The target was a STAS domain-containing protein with the sequence: MTEPGKIIVNTTRVNTTVIMNCSGDLDVTTAAILERQIEDALRTDPAAIVVDLTELDFLAARGMNVLIAATGRLGDRVKFLVVADGPKTRRPMTLIGVDNQVSLHPTRATALAAVDPAGPGATLSV

The starting design was a 73-residue helical minibinder: SYPDRYMIKQGKIPYEQFKELLKKLSGELAKQLEEEVNKIVEEYKKTGDVDEYLDKLVAAFLKYEKKLKEAQQ

Here is the predicted structure of the unmutated complex.
Amino acid sequence: MTEPGKIIVNTTRVNTTVIMNCSGDLDVTTAAILERQIEDALRTDPAAIVVDLTELDFLAARGMNVLIAATGRLGDRVKFLVVADGPKTRRPMTLIGVDNQVSLHPTRATALAAVDPAGPGATLSV
Amino acid sequence: SYPDRYMIKQGKIPYEQFKELLKKLSGELAKQLEEEVNKIVEEYKKTGDVDEYLDKLVAAFLKYEKKLKEAQQ
């Protein structure tokens, strides 16, 4: 459990996709940490960046703006996807309309499938 | 859509979801929500703090959405 007013970003890689697992608070005091992590990941020239908010405790508007800005900055060259489900993350975002601007996915598996629908990891279970 | 992006930048809650919640709430709860939103709007007019405005509106919406679900049980 992450203390209030703090964020932990654990970064992993699956093939050419960078996955950022976020826990704690994403707000005015922590948003810059995530921005820096996204910028650092871009320096490695990934095919996609997935920001996973499944374990996030609190998502504020400043945090949502980071996700919107990253989506616009990356454009078509680097796919940017967000994993969020439930009342702490997905619900606030859909209420404000962030889902119209950011690629939101309920699970990591669905986000990874969207990264490379024709690639090795995109096969659906039988 | 393009208009949705500008609503976030302008600090407005854009959507049918909020209007739909107000329609579903009892008269008493709807009045309470409207009073709370009016206070939030007045604070925004004084401060111009869009992040605080959006955060308070989201919190108010979720609070009353929860109250609606509890009243229906």

The site combined nonpolar target residues (A60, A61, P92, L95 and I96) with the positively charged R62 and R91. Binder helix 3 initially supplied most of the interface, laying L54, V58 and F61 against the nonpolar surface and pairing D51 and E65 with the arginines. All structures and binding effects described here were predicted by computation, not measured. Each trial modified the best design so far, and replacements were carried forward only where stated.

Trial 1 combined I13F, D51N, L54D and L62F, and the variant was predicted to be a far weaker binder than the starting design. It had no reliable pose. Binder D51 had formed a salt bridge with target R62, and L54 had rested on target A61. Placing a charge on that nonpolar surface was a plausible cause, although no replacement was tested alone.

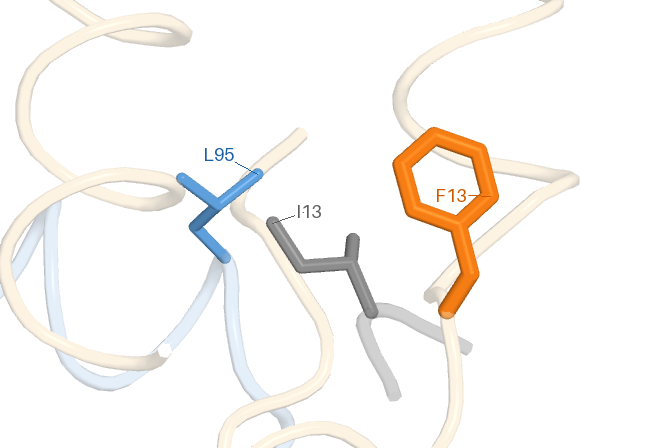
I13F near target L95, overlaid on the earlier pose, with the old side chain gray, the new one orange and the target blue. In every panel, a dashed line is a polar contact in that particular model; the discussion ignores those that don't recur across predictions.

Introduced in trial 2, S1N, R5K and Q17E gave a predicted affinity that was roughly conserved. Binder positions 1 and 5 made no lasting target contact. On helix 1, E17 kept the glutamine's packing against target L95 and added a salt bridge to target R91, but the pose shifted and the new pairing brought no evident net benefit.

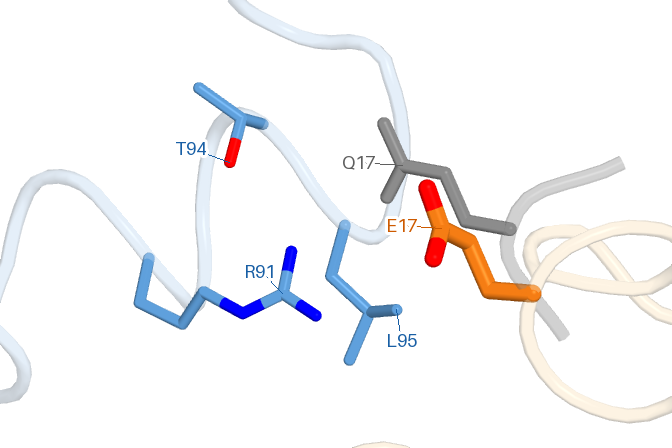
Q17E with target R91, T94 and L95.

In trial 3, S1E, D4G, D51E and L54K made the modelled binder stick to the target far less tightly. No dependable pose emerged. Of the replaced residues, only D51 and L54 had steadily touched the target. Charges of both signs at binder position 54 had now accompanied large losses, suggesting a need for a nonpolar side chain, though position 51 also changed each time.

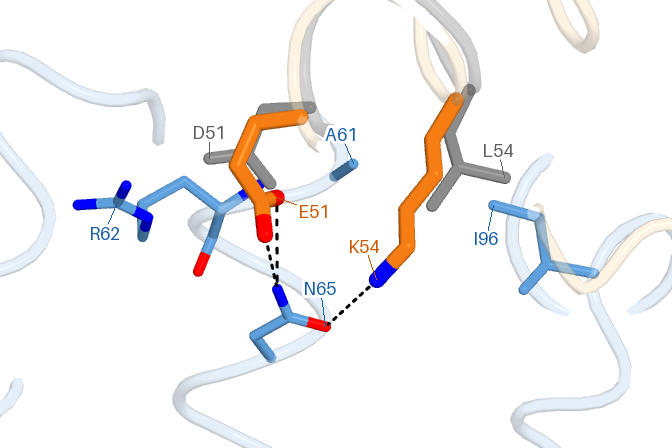
D51E and L54K with target A61, R62, N65 and I96.

For the G11A variant of trial 4, predicted affinity stayed about level with the best design so far. Alanine generally suits a helix better than glycine, but neither residue engaged the target from this helix 1 position.

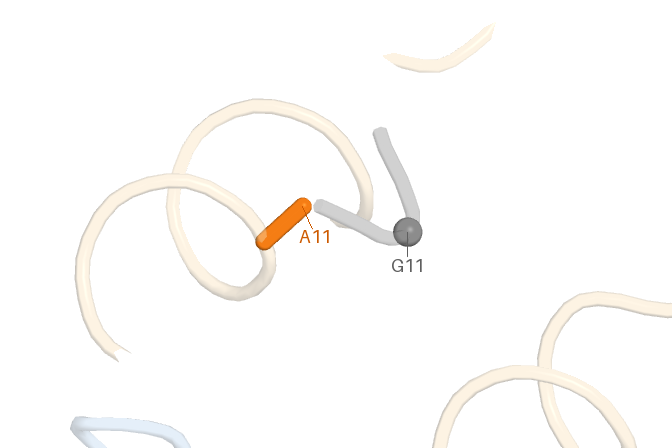
G11A, with the old binder laid onto the new pose and no target residue close enough to draw.

Trial 5 joined G11A with I13K, Y64F and E65D, giving a predicted stronger binder, and all four were carried forward. Binder I13 had grazed target L95, whereas K13 also brushed target I96, G97 and N100. The shorter D65 kept the salt bridge to target R91, and binder positions 11 and 64 stayed out of contact. Elsewhere, binder Y2 gained a hydrogen bond to target Q101 and P3 settled against target I68 and A69, while V58 left target L95. Closer engagement of helix 1 may have explained the gain, but no single replacement could be credited.

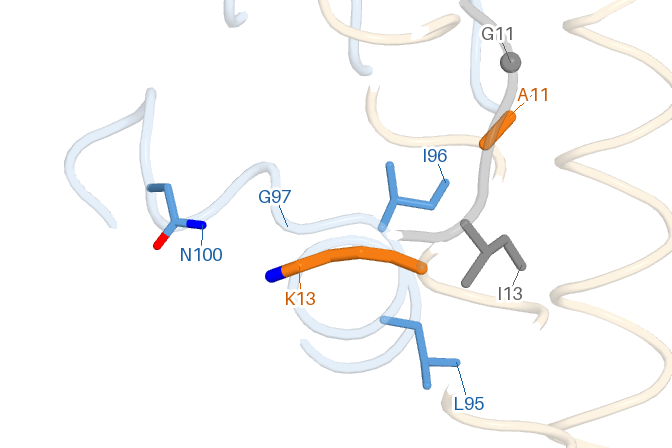
I13K and G11A with target L95, I96, G97 and N100.

Introduced in trial 6, M7V, K13W and D55L severely compromised the computed affinity. The variant could not be placed with confidence. Binder M7 had lain against target A61, M64 and I96, which a shorter valine might not reach. D55, on helix 3, had touched target A60 and hydrogen-bonded to the backbone of target A61, a bond that a leucine side chain cannot make.

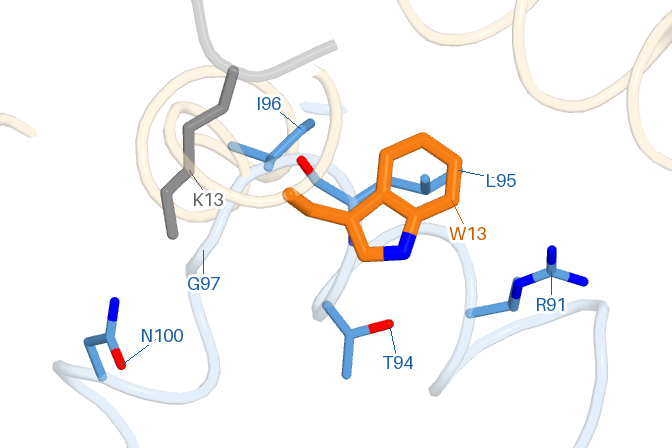
K13W overlaid on the earlier pose, with target residues including R91, L95, I96 and N100.

In trial 7, Y6Q, P14I and D55M were predicted to make the binder hold the target far less tightly. The pose was again uncertain. On helix 1, P14 had only skimmed the target, but Y6 had packed against target I68, G97 and Q101 and hydrogen-bonded to the G97 backbone. Losing either that aromatic ring or the polar group of binder D55 could have been responsible.

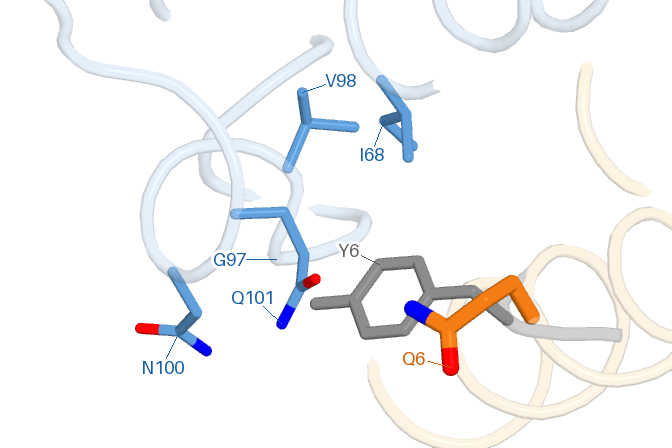
Y6Q overlaid on the earlier pose, with target I68, G97, V98, N100 and Q101.

For the Q10M, D55I and L62I variant of trial 8, expected affinity fell sharply. No trustworthy pose was obtained. Binder Q10 had contacted target I96, and binder L62 had contacted target R91 and L95. Either change could have mattered, but a nonpolar residue at position 55 was the feature shared with the previous two trials.

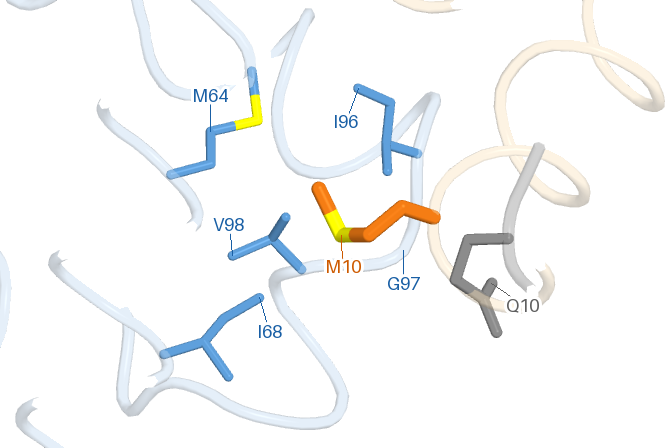
Q10M overlaid on the earlier pose, with target M64, I68, I96, G97 and V98.

With P14F alone, the trial 9 variant was predicted to be a far stronger binder, and the replacement was kept. The proline had made only glancing contact with target L95 and I96, whereas phenylalanine packed against L95. The large nonpolar ring probably covered the leucine better, and removing a proline may also have steadied helix 1.

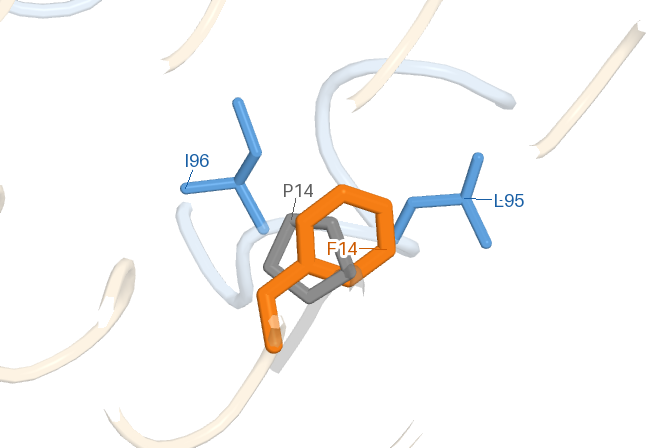
P14F with target L95 and I96.

Introduced in trial 10, D4S, Y6N, Q10Y and D55M gave a greatly compromised predicted affinity. The variant lacked a reliable pose. Binder D4, Y6 and D55 had hydrogen-bonded to target N65, G97 and A61, respectively, and Q10 had lain against target I96. With both contacting helices altered, the loss could not be assigned to one position.

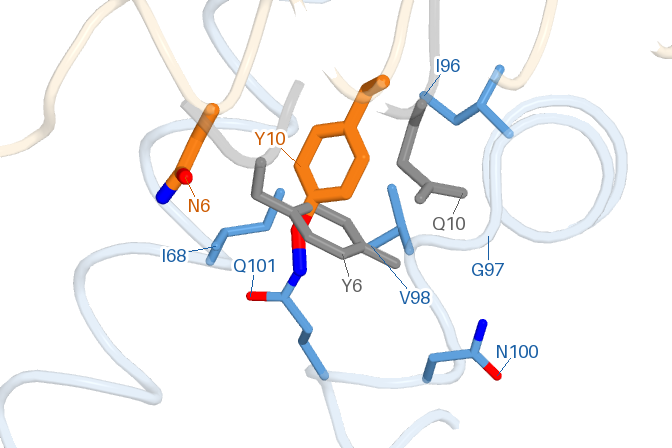
Q10Y and Y6N with target residues including I68, I96, G97 and Q101.

In trial 11, L25A made the modelled binder stick more tightly, and it was retained. Neither residue at this helix 1 position had steady contact with the target, and binder L62 lost its packing against target R91. The contacts did not explain the improvement.

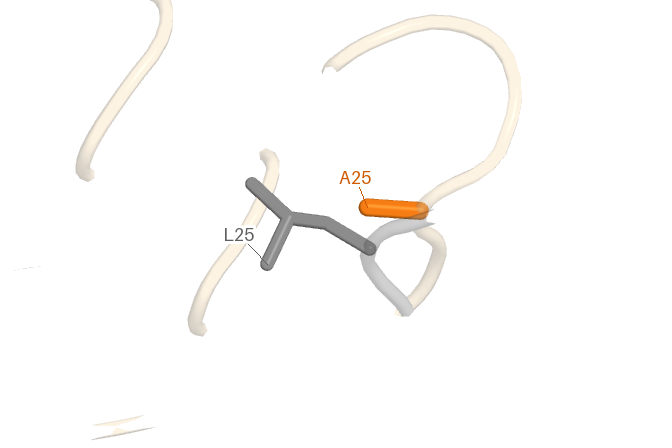
L25A, with no target residue close enough to draw.

For the P3A, Q10N and D55N variant of trial 12, predicted affinity fell. Binder A3 still met target I68 and A69 and, like M7, gained contact with target N65. Binder N10 and N55 preserved their predecessors' packing and their hydrogen bonds to the backbones of target I96 and A61, respectively. The contacts thus left the decline unexplained, although asparagine's ability to keep the A61 bond may have made it milder than those seen with nonpolar residues at position 55.

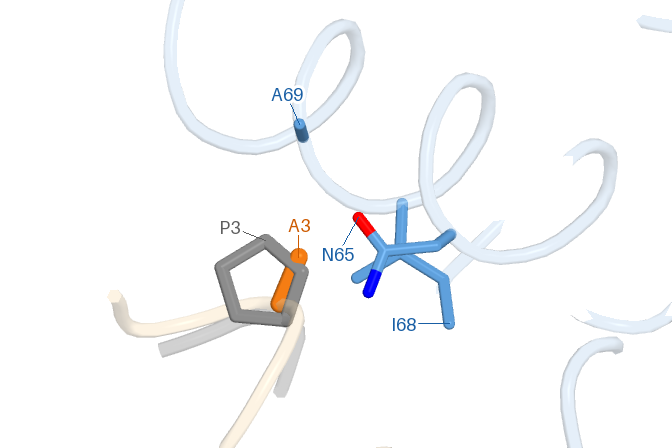
P3A with target N65, I68 and A69.

Trial 13 combined D4N, D55L and D65E, and the variant was computed to be a far weaker binder. Its placement was uncertain. Binder D4 had formed a salt bridge with target R62 and a hydrogen bond with target N65, and asparagine removed the charge needed for the former. Position 65 stayed acidic, so the neutralized position 4 and the nonpolar position 55 were the likelier causes.

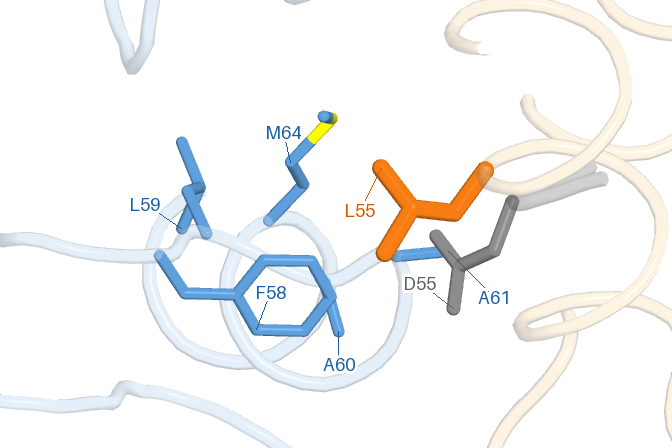
D55L with target F58, L59, A60, A61 and M64.

Introduced in trial 14, I8A, L33F and D65E gave an improved predicted affinity, and all three were carried forward. Binder position 8 on helix 1 and position 33 on helix 2 had no steady target contact before or after. E65 maintained the salt bridge to target R91, and binder M7 gained packing against target V98. The source of the gain was unclear, but both acids at position 65 had now appeared in improved designs.

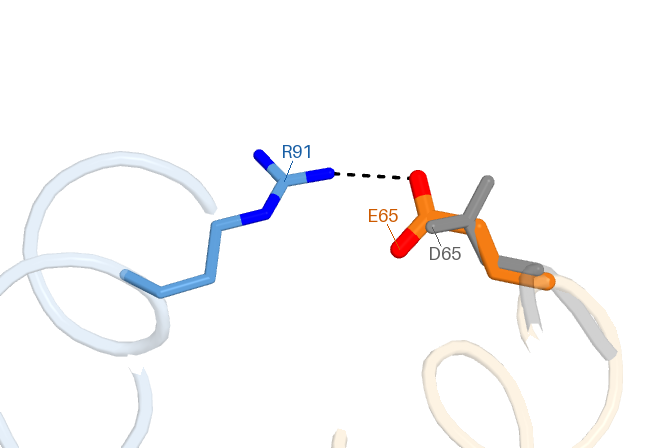
D65E with target R91.

In trial 15, D51S left the binder predicted to stick about as tightly as before. Serine gave up the salt bridge to target R62 and only brushed target A61, R62 and N65, while binder L54 lost contact with A61. The bridge therefore appeared dispensable, perhaps because binder D4 also paired with that arginine.

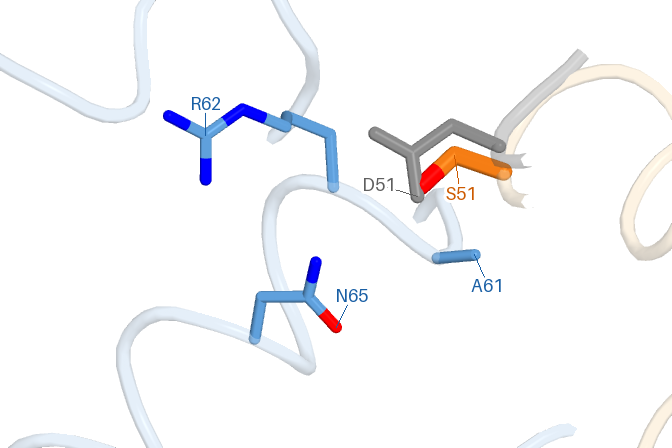
D51S with target A61, R62 and N65.

For the D55F variant of trial 16, computed affinity fell steeply. Phenylalanine leaned on target F58 instead of A60, and the hydrogen bond to the target A61 backbone disappeared. Binder D4 also lost its salt bridge to target R62, and M7 its contact with target V98. This trial isolated position 55 and supported the inference that a small hydrogen-bond acceptor there helped seat the binder.

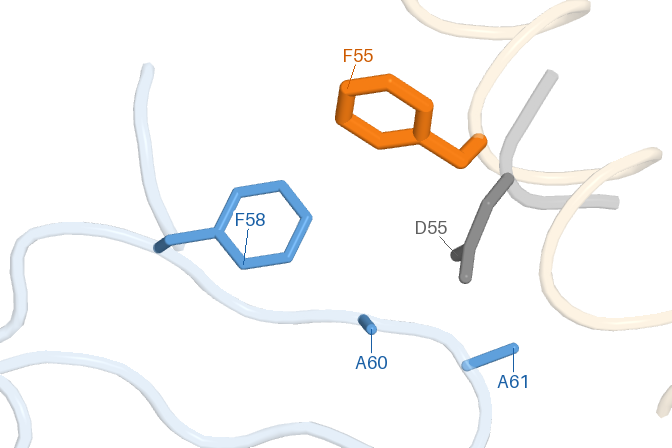
D55F with target F58, A60 and A61.

With K12E, S26D and L68Y, the trial 17 variant was predicted to be about as effective a binder as the best design so far. These positions, in helix 1, a loop and helix 3, remained off the interface. Binder M7 lost its packing against target V98, suggesting that this contact contributed little.

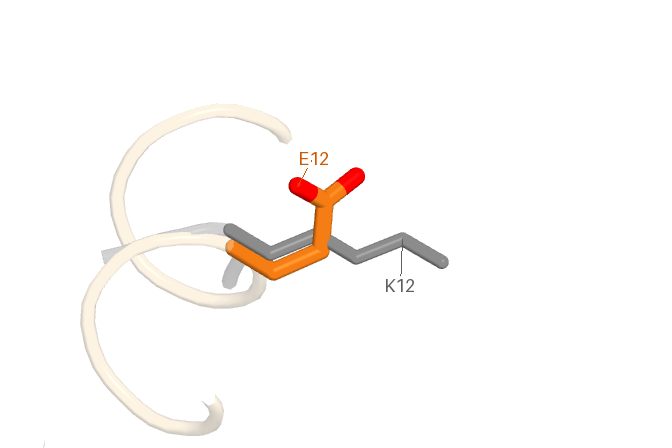
K12E, with no target residue close enough to draw.

Introduced in trial 18, Q10N, D51W and L54M severely compromised the predicted affinity. Binder N10 kept its interactions with target I96. W51 lay against target A61, R62 and N65 without a salt bridge, and M54 retained target I96 but lost A61. Binder Y2 came away from target I68, and P3 from both I68 and A69. Since D51S had shed the salt bridge and the position 54 contact with A61 at little cost, the bulky tryptophan may have displaced the start of helix 1, though its effect was not isolated.

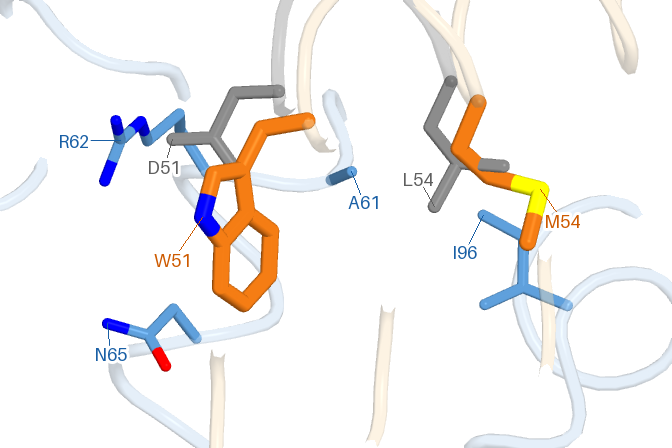
D51W and L54M with target A61, R62, N65 and I96.

The best design overall came from trial 14. It carried I8A, G11A, I13K, P14F, L25A, L33F and Y64F, with position 65 restored to glutamate. Its interface was modelled with confidence, and it was predicted to bind far better than the starting design.

Its sequence was: SYPDRYMAKQAKKFYEQFKELLKKASGELAKQFEEEVNKIVEEYKKTGDVDEYLDKLVAAFLKFEKKLKEAQQ

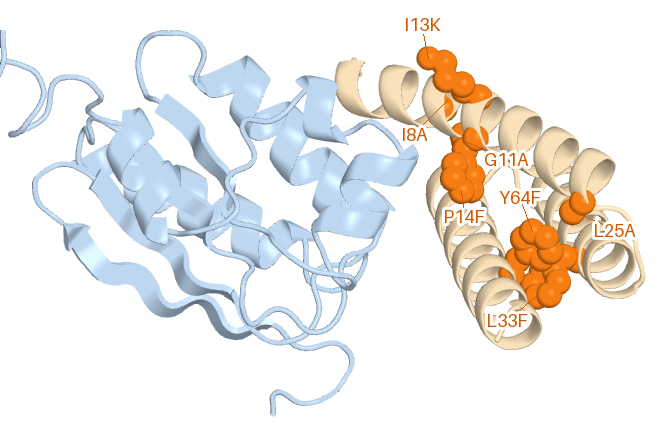
The final complex, with the target pale blue, the binder pale orange and side chains that differ from the start as orange spheres.

The predictions favored a binder that covered the target's nonpolar surface with helices 1 and 3 and hydrogen-bonded to its exposed backbone. The clearest preferences were aspartate at binder position 55, bonded to target A61, and phenylalanine at 14, against target L95. On helix 3, nonpolar L54, V58, F61 and L62 together covered target A61, L95 and I96, while either acid at position 65 paired with target R91. On helix 1, Y2, P3, Y6 and M7 gathered around target I68, Y6 and Q10 bonded to the backbones of target G97 and I96, and D4 paired with target R62, although none of these was tested alone.

The predictions disfavored nonpolar or aromatic side chains at binder position 55. Less directly, combined replacements argued against a charge at 54, great bulk at 51 and loss of the tyrosine at 6 or the glutamine at 10. Neither an added salt bridge from position 17 nor the loss of one from position 51 accompanied much change in predicted binding.